# Substitutions in a minibinder against a Chloroflexota single-stranded DNA-binding protein

The target is a single-stranded DNA-binding protein from Chloroflexota.

Target sequence: MSLEMHVIGGYVGSDPETREVNGREEPQQVTSFSVAVNDSRRKDSPPTWYRVTAWNGLGNVVGQYVRKGDYVVVTADRLRVSTWEDRSGETRVTLELTASAVDFSANRRGETEAESEPKEEIPF

Starting binder sequence: SAEAFFRRASRVARRLAREEARRQGSRRLYRQLLAIFRRYPQTLRDLFADMPRNAQDPPRFADRVARSFVQTAVRELRRLQ

Computed backbone of the complex, before any changes:
Amino acid sequence: MSLEMHVIGGYVGSDPETREVNGREEPQQVTSFSVAVNDSRRKDSPPTWYRVTAWNGLGNVVGQYVRKGDYVVVTADRLRVSTWEDRSGETRVTLELTASAVDFSANRRGETEAESEPKEEIPF
Amino acid sequence: SAEAFFRRASRVARRLAREEARRQGSRRLYRQLLAIFRRYPQTLRDLFADMPRNAQDPPRFADRVARSFVQTAVRELRRLQ
């Protein structure tokens, strides 16, 4: 008997994006994000990029707590490889995982009022 | 250290495998789960080696990874029955 499981660990490349899609009786939510997986054994290699999709309750947690730069471990049961052409006609490949679980560990997050409003002007 | 977190995750995964196998009354499930855990130990070590040093609560993170792995493996084995 063959089992297929995929476990990746890497850094989130962009803040997750959540959207609603039609469900049978109520809308379902899907959250997508990218993960860069580095190969420490081949330091000159570019990262391998995965597009991760998380549905419904898992997607809600991901959308609420996961941000660009976080380290995550994604466990999935299926990998799909898709191709598409970019604007210059070049074929691009996307590695897609539908997550069974996403475990995250925030890096010293909470920087920074990088912009704008002085939200860190502390209420405490 | 990465090795300590891998060993912790491995212990948690084995414990969870026993608990799930006992709940289902299945020695076969236990053996199948252990076989999965032994397949790629170096890959699993790499996950914790790549974890950032400023990560929050690394032991709890390791425990969650182990739980996620076991839960997914149980679901996939059930689907293949």
């Amino acid at each position: 008997m063959s089992l297929e499981m995929h476990v990746i660990g890497g850094y989130v490349g962009s803040d997750p994006e959540t959207r609603e899609v039609n469900g049978r009786e109520e809308p379902q939510q899907v959250t997508s994000f990218s993960v860069a997986v580095n190969d420490s054994r081949r330091k000159d290699s570019p990262p391998t990029w995965y597009r991760v999709t998380a549905w419904n309750g898992l997607g809600n947690v991901v959308g609420q707590y996961v941000r660009k730069g976080d380290y995550v471990v994604v466990t999935a049961d299926r990998l799909r490889v898709s191709t598409w052409e970019d604007r210059s006609g070049e074929t691009r490949v996307t590695l897609e995982l539908t997550a069974s679980a996403v475990d995250f560990s925030a890096n010293r997050r909470g920087e920074t009022e990088a912009e704008s409003e002085p939200k860190e002007e502390i209420p405490f | 250290s990465a090795e300590a977190f891998f060993r912790r995750a491995s212990r948690v995964a084995r414990r969870l495998a026993r608990e799930e196998a006992r709940r289902q009354g299945s020695r076969r499930l236990y053996r199948q789960l252990l076989a999965i855990f032994r397949r790629y130990p170096q890959t699993l070590r790499d996950l914790f080696a790549d974890m950032p040093r400023n990560a929050q609560d690394p032991p709890r993170f390791a425990d969650r990874v182990a739980r996620s792995f076991v839960q997914t493996a149980v679901r996939e084995l059930r689907r293949l029955q």

All structures and binding effects described here are inferred by computation, and none has been measured.

## Round 1: p.Ser68Asn

The substitution p.Ser68Asn, in binder helix 4, is predicted to be deleterious. Serine hydrogen-bonds to Asp103 on a target strand, and asparagine keeps that bond while also touching target Ala101. No contact is lost, so the cause is uncertain, though the larger amide may fit less comfortably against the strand. The starting design remains the incumbent.

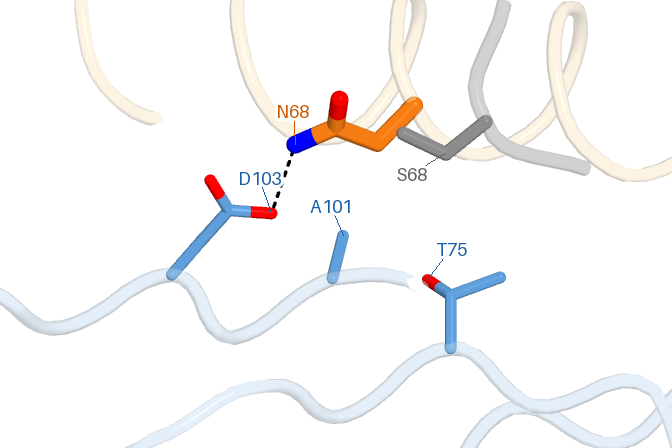
Binder p.Ser68Asn, with the old side chain in gray, the new one in orange, and target Thr75, Ala101 and Asp103 in blue. Each close-up shows one of several predicted models, with close polar atoms joined by dashes; the description keeps to bonds found in a majority of the models.

## Round 2: p.Pro58Asn, p.Thr72Val and p.Leu80Gln

With p.Pro58Asn, p.Thr72Val and p.Leu80Gln, computed binding goes up, and this variant becomes the incumbent. In binder helix 4, Val72 meets target Met5, Thr75 and Ser100 as threonine did, but a methyl in place of the hydroxyl may better suit the methionine. Binder Gln80 stays against target Met1 and trades leucine's contact with target Leu3 for a hydrogen bond to the backbone of target Ser2.

Binder loop position 58 has no consistent partner before or after, and binder Asp50 stops resting against target Tyr71. The gain cannot be assigned to any single substitution.

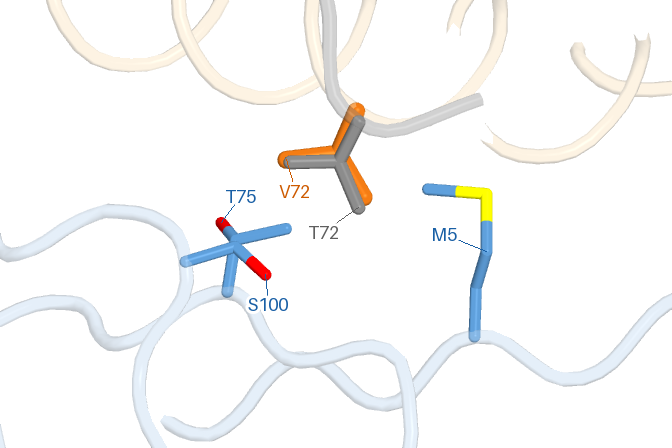
Binder p.Thr72Val beside target Met5, Thr75 and Ser100.

## Round 3: p.Leu47Ala and p.Asp50Thr

The helix 2 pair p.Leu47Ala and p.Asp50Thr is predicted to be severely damaging and is not kept. In the incumbent, Leu47 lies against target Val7 and Ile8, while Asp50 makes a backbone hydrogen bond to target Tyr11 and also bonds to target Asn38. The variant cannot be placed reliably on the target. Alanine is plausibly too short to cover the hydrophobic strand, although losing the aspartate may contribute.

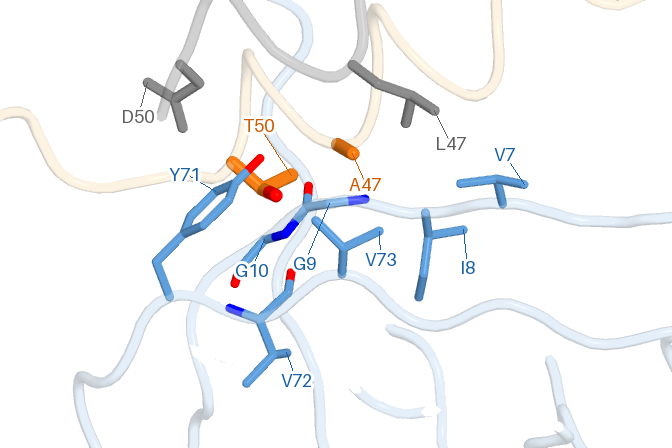
Binder p.Leu47Ala and p.Asp50Thr laid onto the incumbent's pose, with target Val7 to Gly10 and Tyr71 to Val73.

## Round 4: p.Pro52Gly, p.Asn54Gln and p.Asn58Ser

Computed binding goes down sharply with p.Pro52Gly, p.Asn54Gln and p.Asn58Ser, so the incumbent stands. Pro52, in a binder loop, rests against target Tyr11 and Tyr71, whereas glycine makes no lasting contact. Gln54 in binder helix 3 newly reaches both tyrosines and hydrogen-bonds to Tyr11, and binder Ser58 grazes target Asn107.

The binder also shifts. Its Met51 gains contact with target Val73, but its Asp50 loses the backbone bond to target Tyr11 and its Phe61 leaves target Ser105. Proline rings pack well against aromatic side chains, and glutamine may be unable to replace that fit.

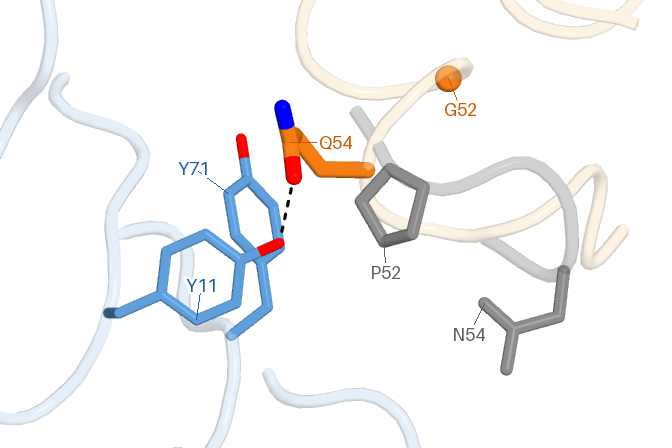
Binder p.Pro52Gly and p.Asn54Gln near target Tyr11 and Tyr71, with the old binder laid onto the new pose.

## Round 5: p.Pro52Ile and p.Ala55Leu

A variant carrying p.Pro52Ile and p.Ala55Leu is predicted to bind far worse and is set aside. Isoleucine does not retain proline's contacts with target Tyr11 and Tyr71, and Leu55 in binder helix 3 loses alanine's faint contact with target Ser105. The binder moves, bringing its Leu47 to target Val73 and its Asn54 to target Tyr71, while its Asp50 loses the backbone bond to target Tyr11. Hydrophobicity alone seems insufficient at position 52, though the bulkier residue 55 could share the blame.

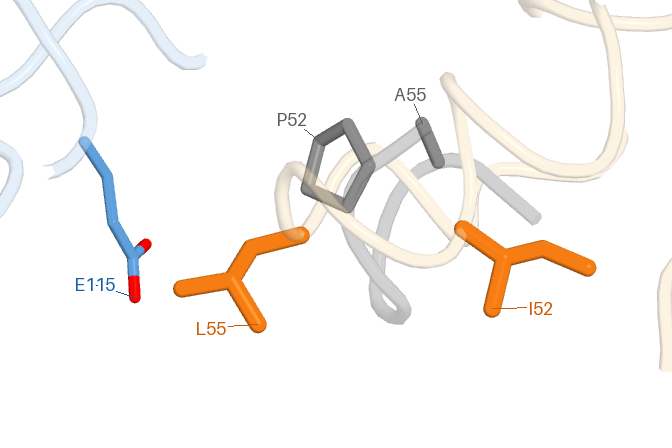
Binder p.Pro52Ile and p.Ala55Leu with target Glu115, the old binder being superposed on the new pose.

## Round 6: p.Ser68Asn

Applied to the incumbent from round 2, p.Ser68Asn is predicted to be strongly deleterious, and serine stays. Asparagine again preserves the hydrogen bond to target Asp103 and adds contact with target Ala101. Losses in both backgrounds suggest that this site prefers a small side chain, but the contacts do not explain why the penalty is larger here.

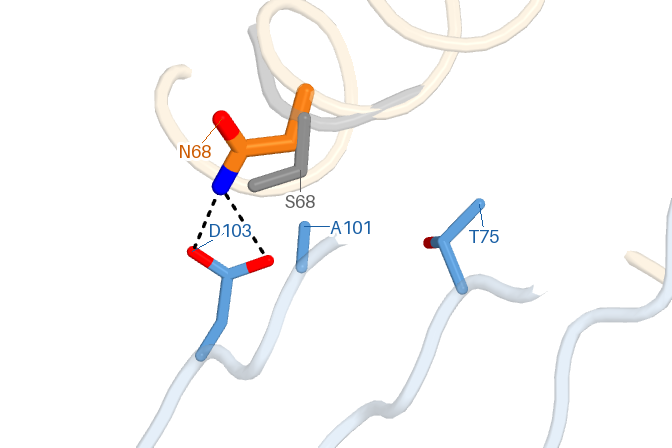
Binder p.Ser68Asn alongside target Thr75, Ala101 and Asp103.

## Round 7: p.Val65Leu and p.Phe69Leu

Together, p.Val65Leu and p.Phe69Leu in helix 4 lower computed binding, leaving the incumbent in place. Binder Leu65 still touches target Val73 but lacks valine's contact with target Asp103. Binder Leu69 reaches only target Val7, whereas the phenyl ring spans target Met5 and Val7. Both positions remain hydrophobic, so the loss probably reflects shape and coverage of the strands.

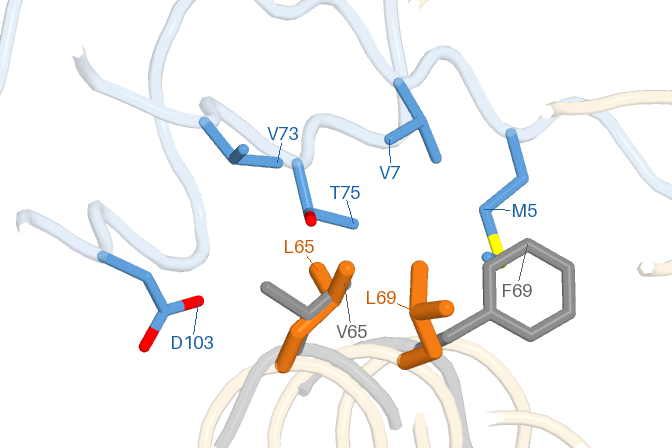
Binder p.Val65Leu and p.Phe69Leu facing target Met5, Val7, Val73, Thr75 and Asp103.

## Round 8: p.Met51Val

On its own, the loop substitution p.Met51Val is predicted to be highly damaging and is dropped. Both side chains touch target Tyr71, so no change of partner accounts for the result. Long, flexible methionine may settle against the ring more fully than valine, or valine's branching near the backbone may disturb the binder loop.

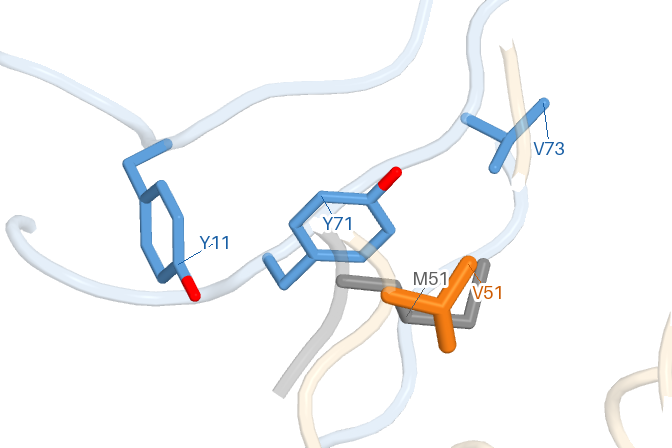
Binder p.Met51Val with target Tyr11, Tyr71 and Val73.

## Round 9: p.Met51Leu, p.Ser68Asn and p.Glu76Lys

Combining p.Met51Leu, p.Ser68Asn and p.Glu76Lys sends computed binding steeply down, and none is retained. In the incumbent, Met51 touches target Tyr71, Ser68 bonds to target Asp103, and Glu76 lies against target Leu3 and Asp77. Lysine might be expected to relieve the repulsion between the acids, but the variant yields no dependable bound arrangement in which to check this. Since p.Ser68Asn alone carries a large penalty, the round says little about the other substitutions.

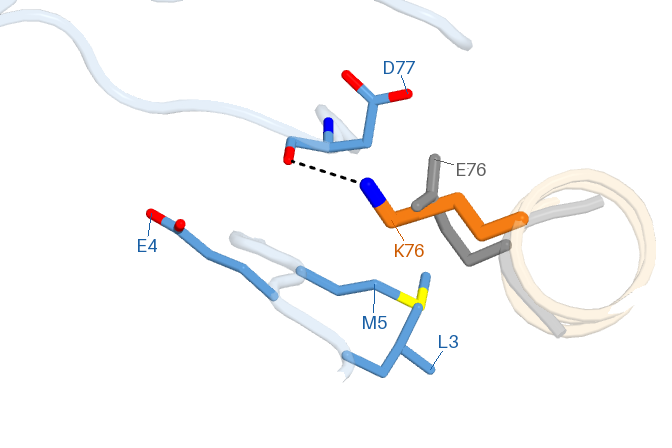
Binder p.Glu76Lys with target Leu3, Glu4, Met5 and Asp77.

## Round 10: p.Asn58Ser

The single change p.Asn58Ser is predicted to be neutral, and the incumbent keeps asparagine. Neither residue engages the target persistently from this loop. Binder Asn54 gains packing and hydrogen bonds with target Asn107, while binder Phe61 loses target Ser105. This tolerance suggests that the loss in round 4 stems mainly from the changes at binder positions 52 or 54.

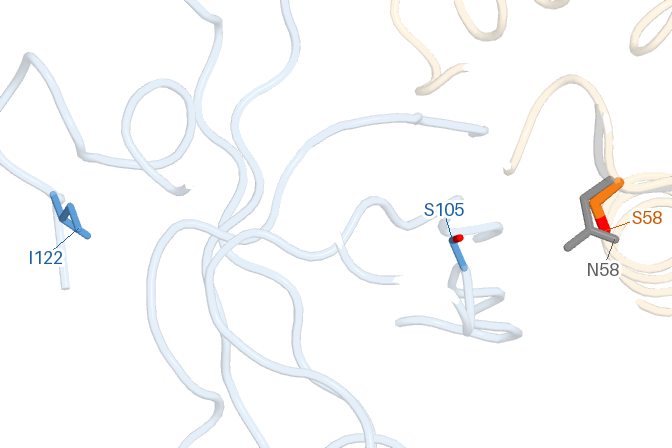
Binder p.Asn58Ser shown with target Ser105 and Ile122.

## Round 11: p.Thr43His and p.Glu76Gln

The pair p.Thr43His and p.Glu76Gln is predicted to be beneficial and gives a new incumbent. In binder helix 2, Thr43 has no stable partner, but the longer histidine hydrogen-bonds to the backbone of target Val7. In binder helix 4, Gln76 keeps the contacts with target Leu3 and Asp77, removes the negative charge beside that aspartate, and bonds to the backbone of target Glu4.

Binder Leu47 also gains target Gly9, while binder Asp50 loses its backbone bond to target Tyr11. New backbone bonding and reduced repulsion are both plausible causes, and this round does not separate them.

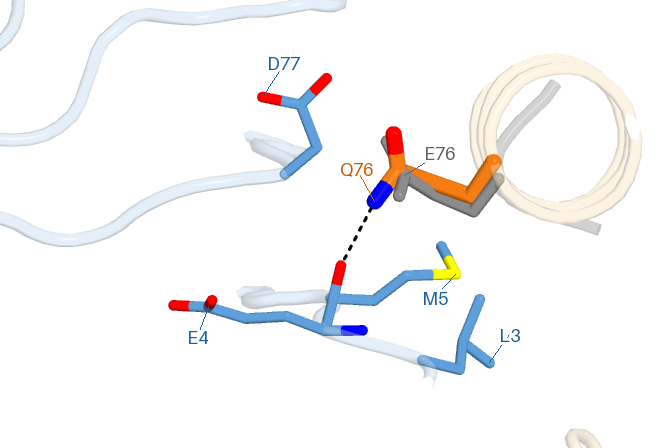
Binder p.Glu76Gln with target Leu3, Glu4, Met5 and Asp77.

## Round 12: p.Pro52Trp

With p.Pro52Trp, the design is predicted to bind much worse, so proline is retained. Despite its aromatic surface, tryptophan holds neither target Tyr11 nor Tyr71. Binder Leu47 exchanges target Ile8 and Gly9 for Val73, and binder Asp50 now touches and hydrogen-bonds to target Tyr71. This isolated substitution supports the inference from rounds 4 and 5 that proline's compact ring and constrained backbone seat the loop against the tyrosines.

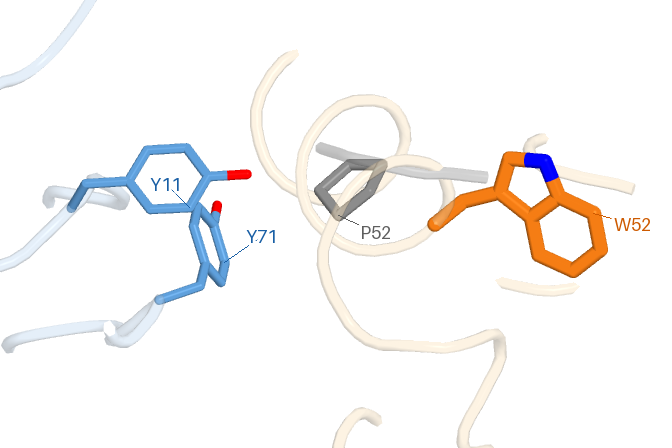
Binder p.Pro52Trp with target Tyr11 and Tyr71.

## Round 13: p.Leu47Gly, p.Pro52Ala and p.Phe69His

The set p.Leu47Gly, p.Pro52Ala and p.Phe69His is predicted to be severely deleterious, and the incumbent is unchanged. Before substitution, binder Leu47 covers target Val7, Ile8 and Gly9, binder Pro52 meets target Tyr11 and Tyr71, and binder Phe69 spans target Met5 and Val7. Afterwards, no trustworthy complex emerges. Removing one side chain, shrinking another and making the third more polar probably strips away too much nonpolar surface, though their individual shares are unknown.

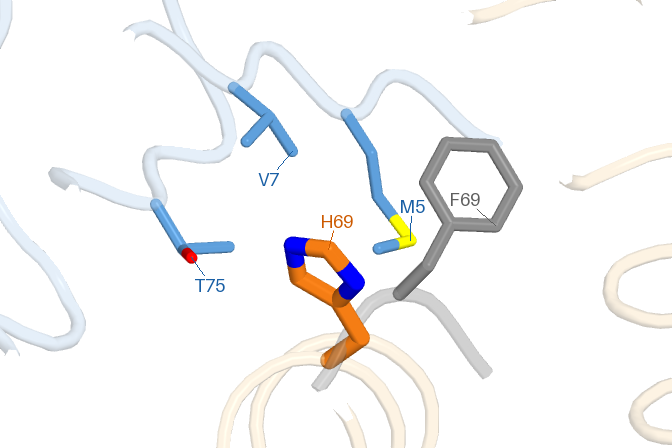
Binder p.Phe69His with target Met5, Val7 and Thr75.

## Round 14: p.Pro41Arg

In helix 2, p.Pro41Arg is predicted to be advantageous, and the variant takes over as incumbent. Neither residue has a sustained contact with the target, but the neighbors gain some. Binder Arg39 hydrogen-bonds to the backbone of target Leu3, and binder Tyr40 leans on that leucine while bonding to the backbone of target Met5. The effect thus appears indirect: proline lacks the amide hydrogen needed for regular helical bonding, and replacing it may let the helix align better with the target's N-terminal segment.

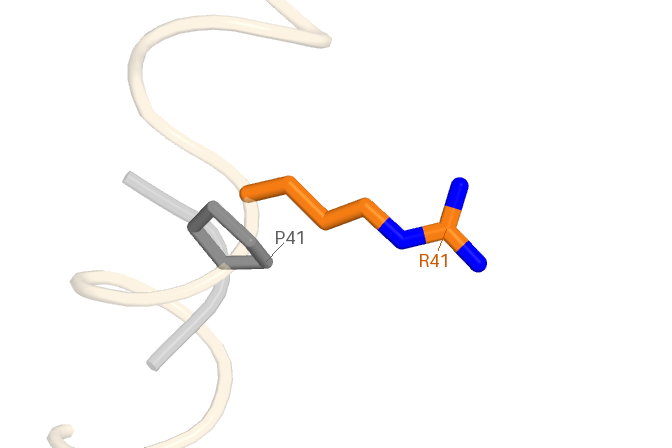
Binder p.Pro41Arg, with no target residue near enough to be drawn.

## Round 15: p.Arg79Met

The helix 4 substitution p.Arg79Met is predicted to be tolerated, with essentially no change, and is not carried forward. Arginine forms a salt bridge with target Asp77, whereas methionine finds no regular partner. The bridge seems to contribute little, perhaps because water competes for both charges.

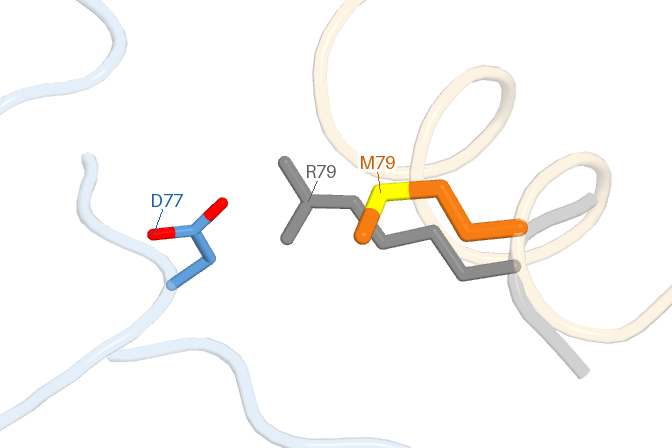
Binder p.Arg79Met with target Asp77.

## Round 16: p.Arg64Leu and p.Val65Arg

After p.Arg64Leu and p.Val65Arg in helix 4, computed binding goes down by a large margin, and the incumbent holds. Binder Leu64 loses arginine's hydrogen bond to the backbone of target Phe104 and only brushes target Asp103 and Phe104. Binder Arg65 keeps target Val73, bonds to target Thr75 and forms a salt bridge with target Asp103.

Elsewhere, binder Arg39 and Asp50 lose their bonds to the backbones of target Leu3 and Ser40, respectively, and Asp50 no longer sits near the like-charged target Asp39. The new polar contacts may not repay the cost of placing a bulky charge at a hydrophobic site, but either substitution could drive the loss.

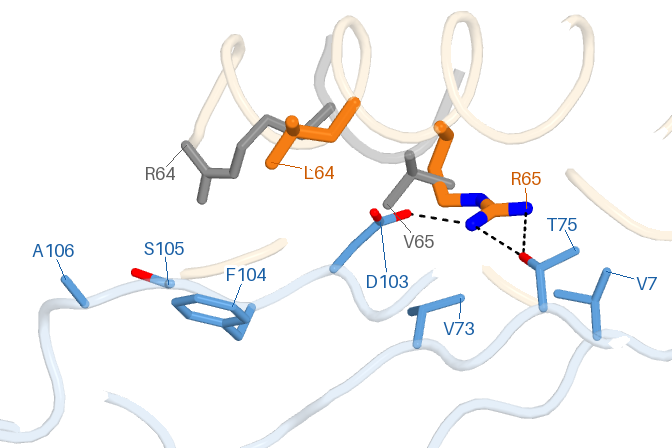
Binder p.Arg64Leu and p.Val65Arg with target Val7, Val73, Thr75 and Asp103 to Ala106.

## The final design and what the target favors

The best design is the incumbent from round 14, which is predicted to bind far better than the starting design and has a confidently modelled interface. It carries p.Pro41Arg, p.Thr43His, p.Pro58Asn, p.Thr72Val, p.Glu76Gln and p.Leu80Gln.

Final binder sequence: SAEAFFRRASRVARRLAREEARRQGSRRLYRQLLAIFRRYRQHLRDLFADMPRNAQDNPRFADRVARSFVQVAVRQLRRQQ

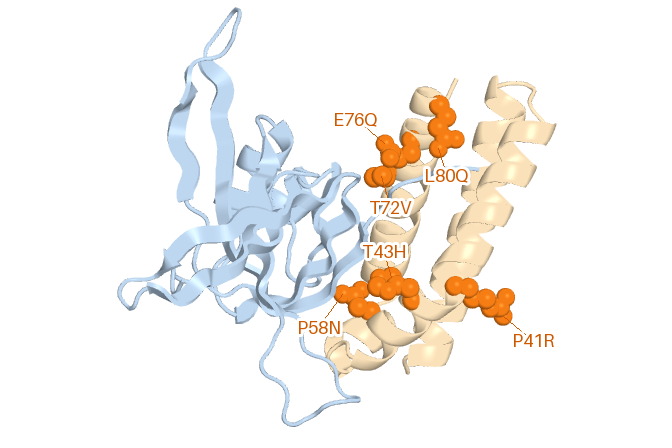
The final complex, with the target in pale blue, the binder in pale orange, and side chains that differ from the start as orange spheres.

The predictions favor a closely fitted hydrophobic surface over the target's strands. Binder Leu47 covers target Val7 to Gly9, while binder Val65, Phe69 and Val72 together cover target Met5, Val7, Val73 and Thr75; the evidence for each comes from combined substitutions. Binder Phe61 also lies across the strands but is never varied. Single substitutions give firmer support for binder Met51 against target Tyr71, binder Pro52 against target Tyr11 and Tyr71, and the small, polar binder Ser68 beside target Asp103.

Around this core, the predictions favor side chains that hydrogen-bond to the target's N-terminal backbone, as binder His43, Gln76 and Gln80 do, and arginine over proline at binder position 41. Binder positions 58 and 79 appear more forgiving. They argue against replacing binder Pro52, shortening Met51 to valine or enlarging Ser68 to asparagine. Less directly, they disfavor trimming binder Leu47 or Phe69, pairing a charge at position 65 with the loss of Arg64, and leaving an acid at position 76 next to target Asp77.